The target was the CxC ATPase DNA modification system associated small protein from Sphingobacteriaceae, possibly a single domain of it: MIHKKIKSAIEAAVAQEGQPPELAAKLVAWMEQLMEGNEDIADQETYRRRTGVCFETTIVNNDLTE

The starting design was a 91-residue minibinder: MSEELKRAFEEEILAELDQGMSLEEVIRAKKTYKESRKLFKRALKEAEEAAKAAGAPPDQVEIMQFIFRILILKANIFIRLSKKEIKKLRN

A model of the two together, with the target as the first chain:
Amino acid sequence: MIHKKIKSAIEAAVAQEGQPPELAAKLVAWMEQLMEGNEDIADQETYRRRTGVCFETTIVNNDLTE
Amino acid sequence: MSEELKRAFEEEILAELDQGMSLEEVIRAKKTYKESRKLFKRALKEAEEAAKAAGAPPDQVEIMQFIFRILILKANIFIRLSKKEIKKLRN
């Protein structure tokens, strides 16, 4: 389990930058998988997948959304 | 190894750009990576401050720092390579 103060800071930063809460959830999930030893920290395929998901979740704030 | 990770991201990003992305798509992607980088730098700073104040375990702090540093590295590479691609597509 990631420390609750680390999790809260990530969630706050995501919200303050106007990014979707899903991005914070994906960042925290990645950290928890690494902490629990469920993912190999040296595996490049994991880096590609996890970074890709994070950048795909990011939005450009000056776009109109409904 | 940092150099190996840099090379892997460069190859991935160049392949993505070479798949025939339009000028508009590259510009939009560059904007997304810039917004992401801004967020990840802020999140890293704020999470480091919160962890220090709370006395969080060093192992968790190292994992958090590792994740954000990887994301920032990839964003920096994408922004640099996309800038070159935009110049190419405008010519």
């Amino acid at each position: 389990m990631i420390h609750k103060k680390i999790k809260s800071a990530i969630e706050a930063a995501v919200a303050q930058e106007g990014q979707p809460p899903e991005l914070a959830a994906k960042l925290v999930a990645w950290m928890e998988q690494l902490m629990e030893g469920n993912e190999d920290i040296a595996d490049q395929e994991t880096y590609r997948r996890r970074t890709g998901v994070c950048f795909e979740t990011t939005i450009v704030n000056n776009d109109l959304t409904e | 190894m940092s150099e190996e990770l840099k090379r892997a991201f460069e190859e991935e990003i160049l392949a993505e750009l070479d798949q025939g992305m339009s000028l508009e798509e590259v510009i939009r992607a560059k904007k997304t990576y810039k917004e992401s980088r801004k967020l990840f730098k802020r999140a890293l700073k704020e999470a480091e401050e919160a962890a220090k104040a709370a006395g969080a375990p060093p192992d968790q702090v190292e994992i958090m720092q590792f994740i954000f540093r990887i994301l920032i590295l990839k964003a920096n590479i994408f922004i640099r390579l996309s800038k070159k691609e935009i110049k190419k597509l405008r010519n």

The site was a mostly helical, hydrophobic surface of the target that included Leu27, Trp30, Met31, Leu34, Tyr47 and Phe55, bordered by polar Gln16, Glu17 and Arg48. The binder met it mainly with its second and third helices. All structures were predicted, and changes in binding were a model's assessment of each interface, not measurements. Each variant was built on and compared with the baseline, the best design up to that point.

The I67L swap left computed binding about the same. Binder Ile67 had rested against target Trp30, Met31 and Leu34. Leucine, equally hydrophobic but differently branched, lost Leu34 and kept the others, which apparently sufficed. Ile67 stayed.

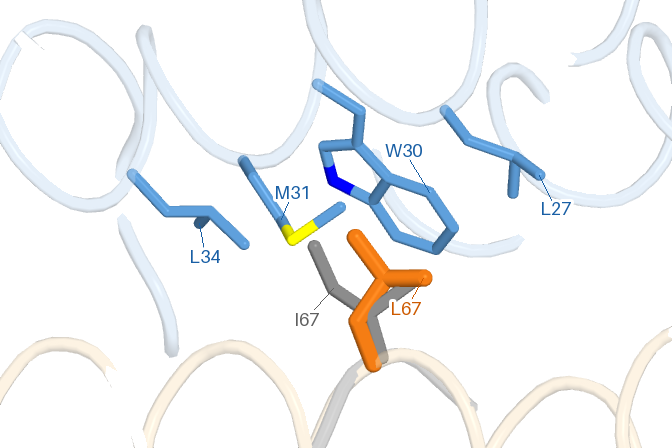
I67L beside target Trp30, Met31 and Leu34, with the old side chain gray, the new one orange and target residues blue. Here and below, any dashes link polar atoms that lie close in one sampled model; the description keeps to bonds found in a majority of the models.

Pairing E12M with P57V also made little difference to computed binding. In the binder's first helix, Met12 packed against target Arg48, which glutamate had only grazed. Loop residue Val57 gave up proline's marginal contact with target His3. Neither swap was kept.

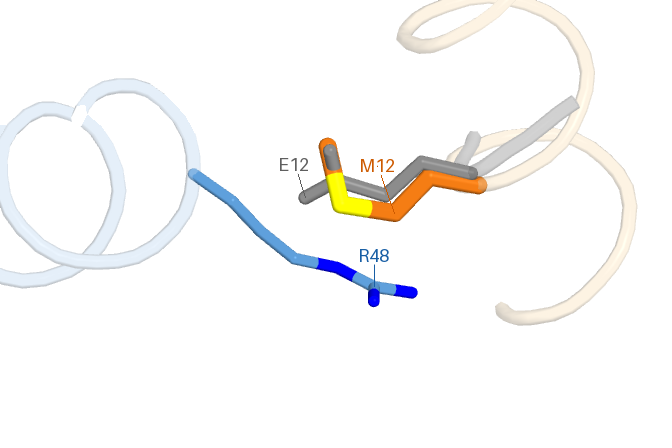
E12M and target Arg48.

With A8S and R42K, computed binding went up. Binder Ala8 had scarcely reached target Gln44, whereas serine packed against it and hydrogen-bonded to target Arg48. In the second helix, Lys42 still touched target Glu17 but lacked arginine's salt bridge to it and hydrogen bond to Gln16. A small hydroxyl at this polar edge was a plausible source of the gain, although neither swap was tested alone. Both entered the baseline.

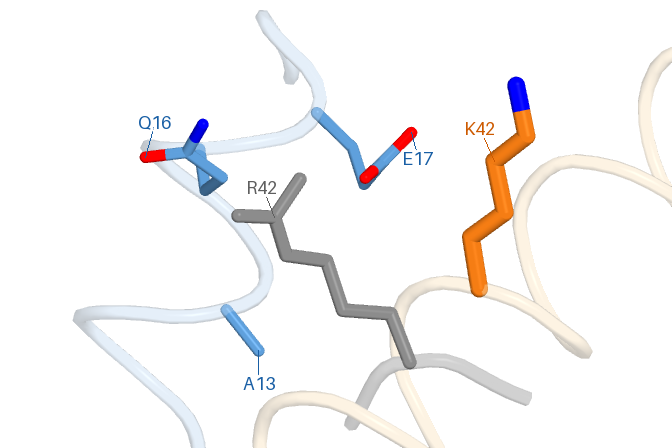
R42K with target Ala13, Gln16 and Glu17.

A47Q sent computed binding sharply down. Binder Ala47, in the second helix, had lain just within reach of target Ala9, Ile10 and Ala13. Glutamine packed on Ala9 and Ile10 and hydrogen-bonded to the Ala9 backbone. Despite these added contacts, a longer polar side chain probably fitted poorly between the helices, and alanine was retained.

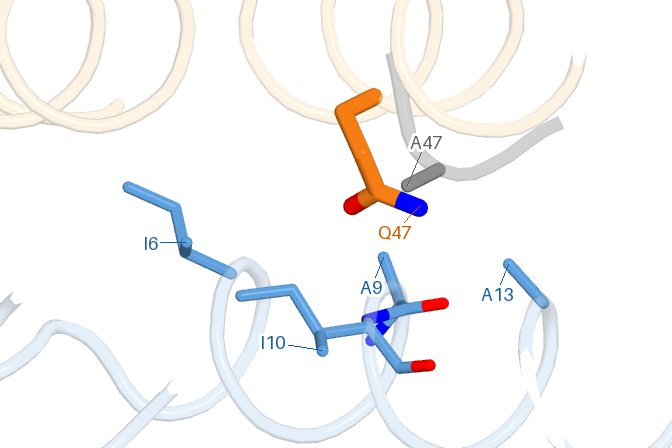
A47Q facing target Ile6, Ala9, Ile10 and Ala13.

Computed binding held level when R28Y was combined with I63F. Binder Tyr28 contacted target Asn62 and Leu64 and made a backbone hydrogen bond to Asn62, which arginine had hardly touched. In the third helix, Phe63 covered target Met31, Leu34 and Met35 just as isoleucine had, suggesting room for either hydrophobic shape. The baseline did not change.

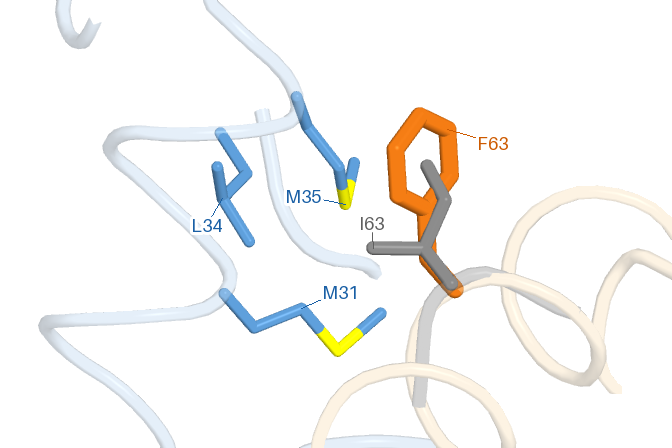
I63F against target Met31, Leu34 and Met35.

After the E46L swap, computed binding went down. Binder Glu46 had packed against target Ala13, Gln16 and Glu17, while leucine reached only Ala13. The swap removed a negative charge near Glu17, but in this baseline the lost contact with the polar edge may have mattered more. Glu46 remained.

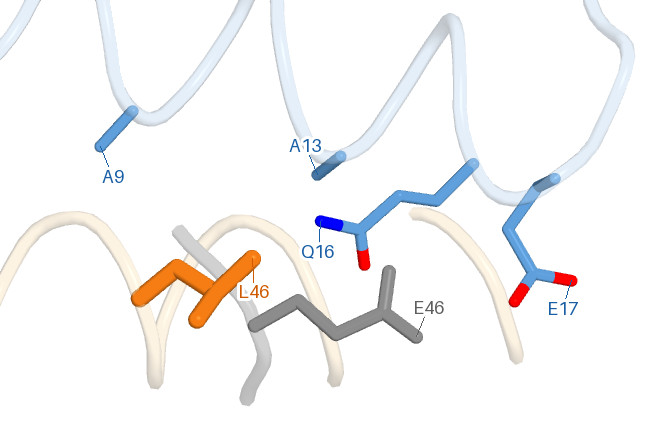
E46L near target Ala13, Gln16 and Glu17.

A variant carrying A43V and I67V showed no clear shift in computed binding. Binder Val43 packed on target Ala13 and Glu17, which alanine had only brushed, while the shortened Val67 kept target Trp30 but lost Met31 and Leu34. The effects may have offset each other or both been small. Neither swap was adopted.

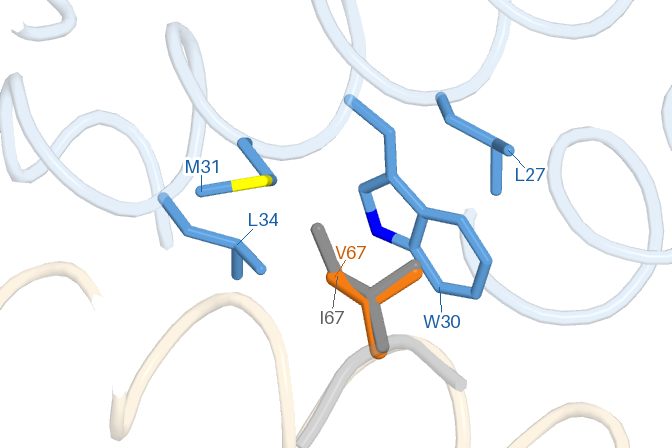
I67V with target Trp30, Met31 and Leu34.

F66Q raised computed binding. In the binder's third helix, Phe66 had lain against target Leu34 and Tyr47; glutamine touched Ile41 instead. Binder Ser8 now packed against Tyr47 and hydrogen-bonded to it and to target Gln44. Removing the bulky ring may therefore have let the first helix settle closer. This variant became the baseline.

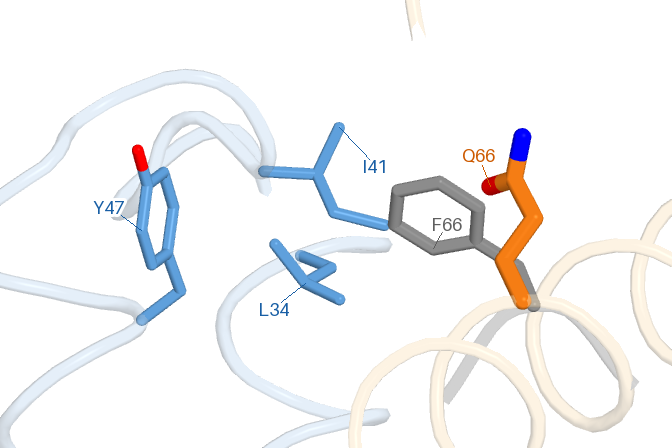
F66Q among target Leu34, Ile41 and Tyr47.

Together, K31S and E46H left computed binding essentially unchanged. Binder position 31 stayed at the fringe of target Asn62. His46 preserved glutamate's packing on target Ala13, Gln16 and Glu17 and its hydrogen bond to Gln16, and replaced the like-charge pairing with a hydrogen bond to Glu17. That seemingly better chemistry brought no net gain, and both swaps were dropped.

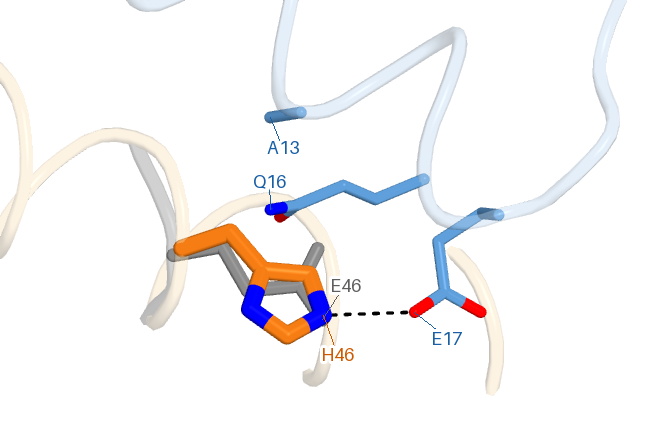
E46H alongside target Ala13, Gln16 and Glu17.

Computed binding was similarly indifferent to E11D. Binder Glu11 had formed a salt bridge with target Arg48, which the shorter aspartate could barely reach. The bridge thus appeared to contribute little, though Glu11 stayed in the baseline.

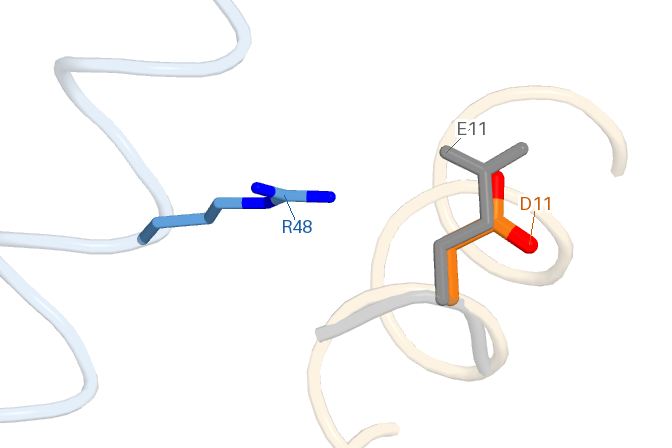
E11D and target Arg48.

When F40Y and F68L were introduced, computed binding went up. Binder Phe40 had packed on target Leu23, Phe55 and Thr58. Tyr40 moved to target Leu27, previously contacted by binder Phe68, and Leu68 made no lasting contact with the target. Binder Thr32 meanwhile gained Phe55 and Thr58. The smaller residue at 68 may have made room for tyrosine, but the swaps were not separated. Both were carried forward.

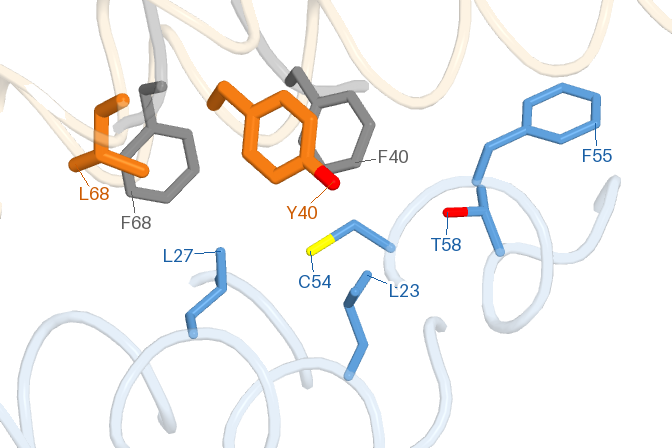
F40Y and F68L with target Leu23, Leu27, Phe55 and Thr58.

A54L lowered computed binding. Binder residue 54, at the end of the second helix, touched target Lys5 as either alanine or leucine. However, neighboring Ala50 and Ala51 lost their contacts with target Lys5 and Ile6, suggesting that the extra bulk held the helices apart. Ala54 was kept.

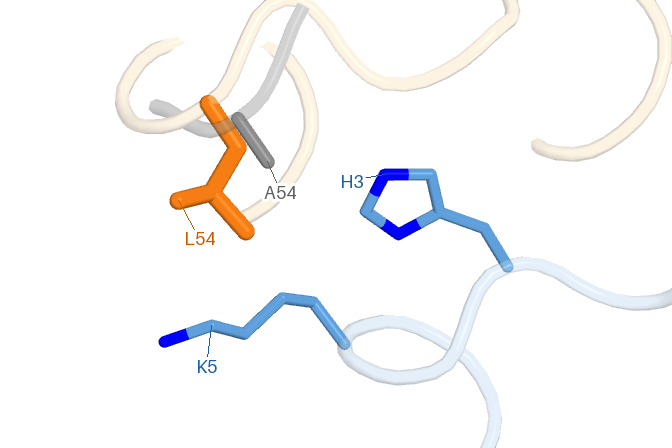
A54L next to target His3 and Lys5.

For K38R combined with E46L, computed binding hardly moved. Binder Arg38 reproduced lysine's packing and salt bridge with target Glu17, and Leu46 packed on target Ala13. By this stage Glu46 only skimmed the target, which might explain why leucine carried no evident cost here. The baseline stood.

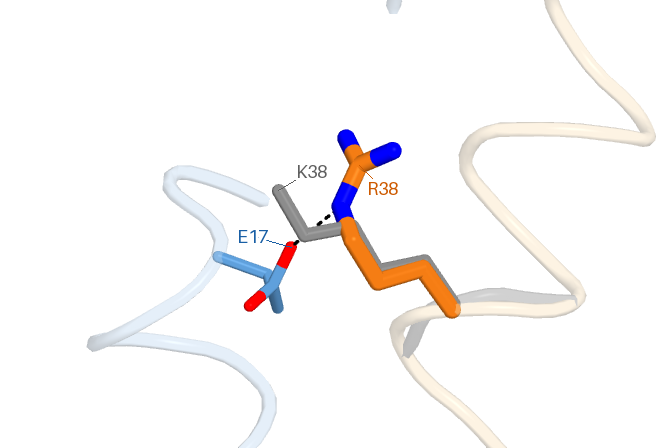
K38R and target Glu17.

T32V with E46M produced comparable computed binding. Binder Val32, lacking threonine's hydroxyl, kept target Thr58 and exchanged Phe55 for Val60. The flexible Met46 lay along target Ala12, Ala13 and Gln16, where glutamate had made little contact. This added nonpolar packing gave no net advantage, and neither swap was retained.

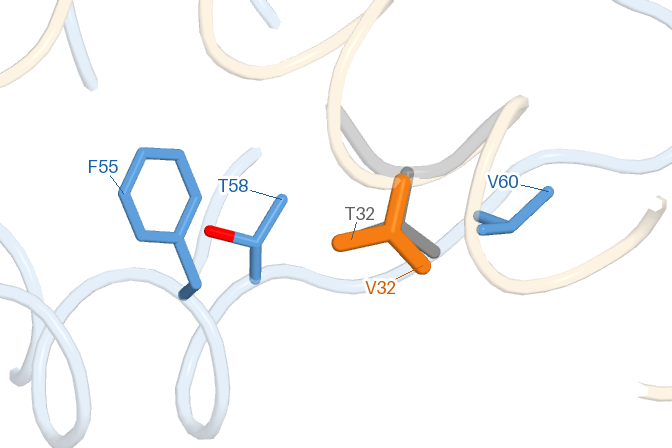
T32V near target Phe55, Thr58 and Val60.

The A29R swap had no appreciable effect on computed binding. Binder Ala29 had touched target Phe55, whereas arginine found no stable partner on the target. Binder Ser36 and Tyr40 picked up contact with Phe55, perhaps compensating. Ala29 stayed.

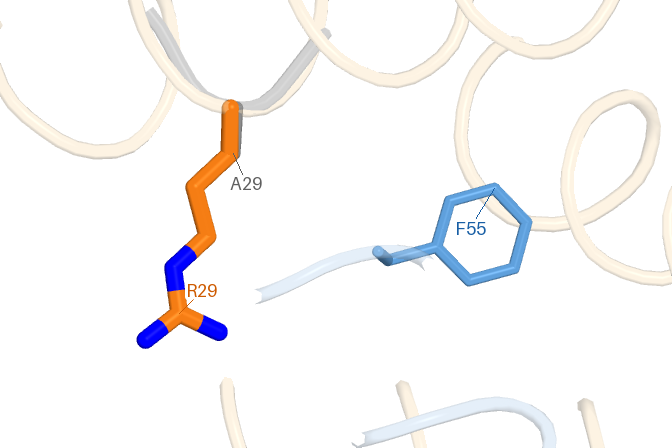
A29R and target Phe55.

With Y33L and E46L, computed binding went down steeply. Binder Leu33 still touched target Phe55, as tyrosine had, and Leu46 again packed on target Ala13. Binder Thr32 lost Phe55 and Phe9 lost target Thr51, but the contacts did not explain so large a drop. Since E46L had been tolerated alongside K38R, losing the aromatic ring at 33 was the likelier cause, although E46L alone had lowered computed binding in an earlier baseline. Both swaps were discarded.

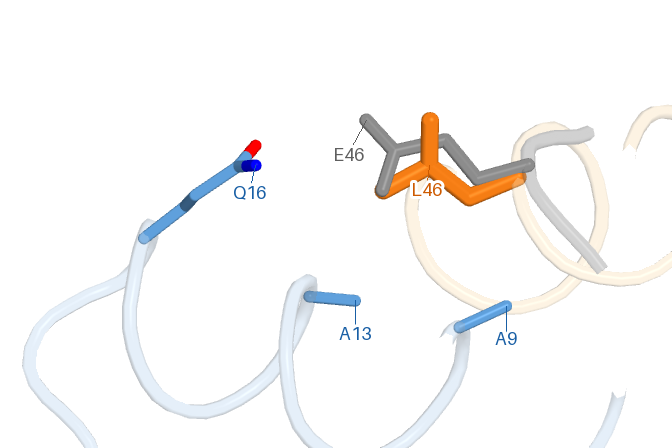
E46L with target Ala9, Ala13 and Gln16.

The best design carried A8S, F40Y, R42K, F66Q and F68L. Its interface was confidently predicted, and its computed binding was far above that of the starting design: MSEELKRSFEEEILAELDQGMSLEEVIRAKKTYKESRKLYKKALKEAEEAAKAAGAPPDQVEIMQQILRILILKANIFIRLSKKEIKKLRN

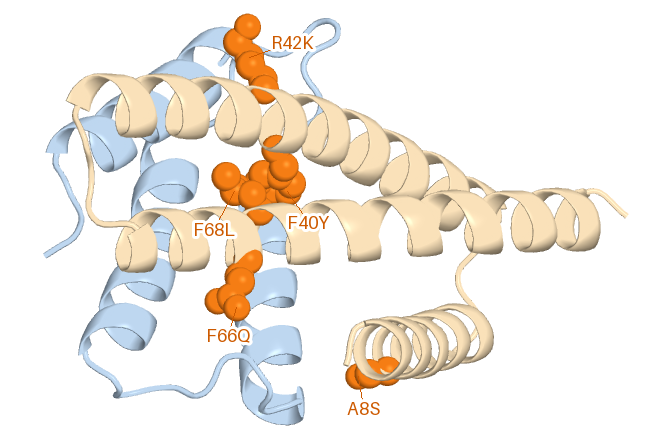
The final complex, with the target pale blue, the binder pale orange and side chains differing from the start as orange spheres.

The predictions favored a hydrophobic center, with binder Ile63, Met64, Ile67 and Leu71 covering the target patch around Trp30, Met31 and Leu34, and Leu39 against target Ala13, Val14 and Leu23. Positions 63 and 67 tolerated the other hydrophobic shapes tried. Tyr33 against target Phe55 appeared worth keeping aromatic, while Tyr40 paired with Leu68 suited the region around target Leu27. Near target Gln44, Tyr47 and Arg48, the preferred arrangement had a small hydrogen-bonding serine at binder position 8 and glutamine in place of phenylalanine at 66. Binder Lys38 and Lys42 supplied positive charge opposite target Glu17, and both formed salt bridges with it in the final model.

The predictions disfavored larger side chains at binder Ala47 and Ala54, which faced the target's first helix, and leucine at 46 where glutamate was engaging the polar edge. Variants that added peripheral contacts at binder positions 12, 28 or 46 brought no computed gain, so close fit between the helices appeared to matter more than extra contact.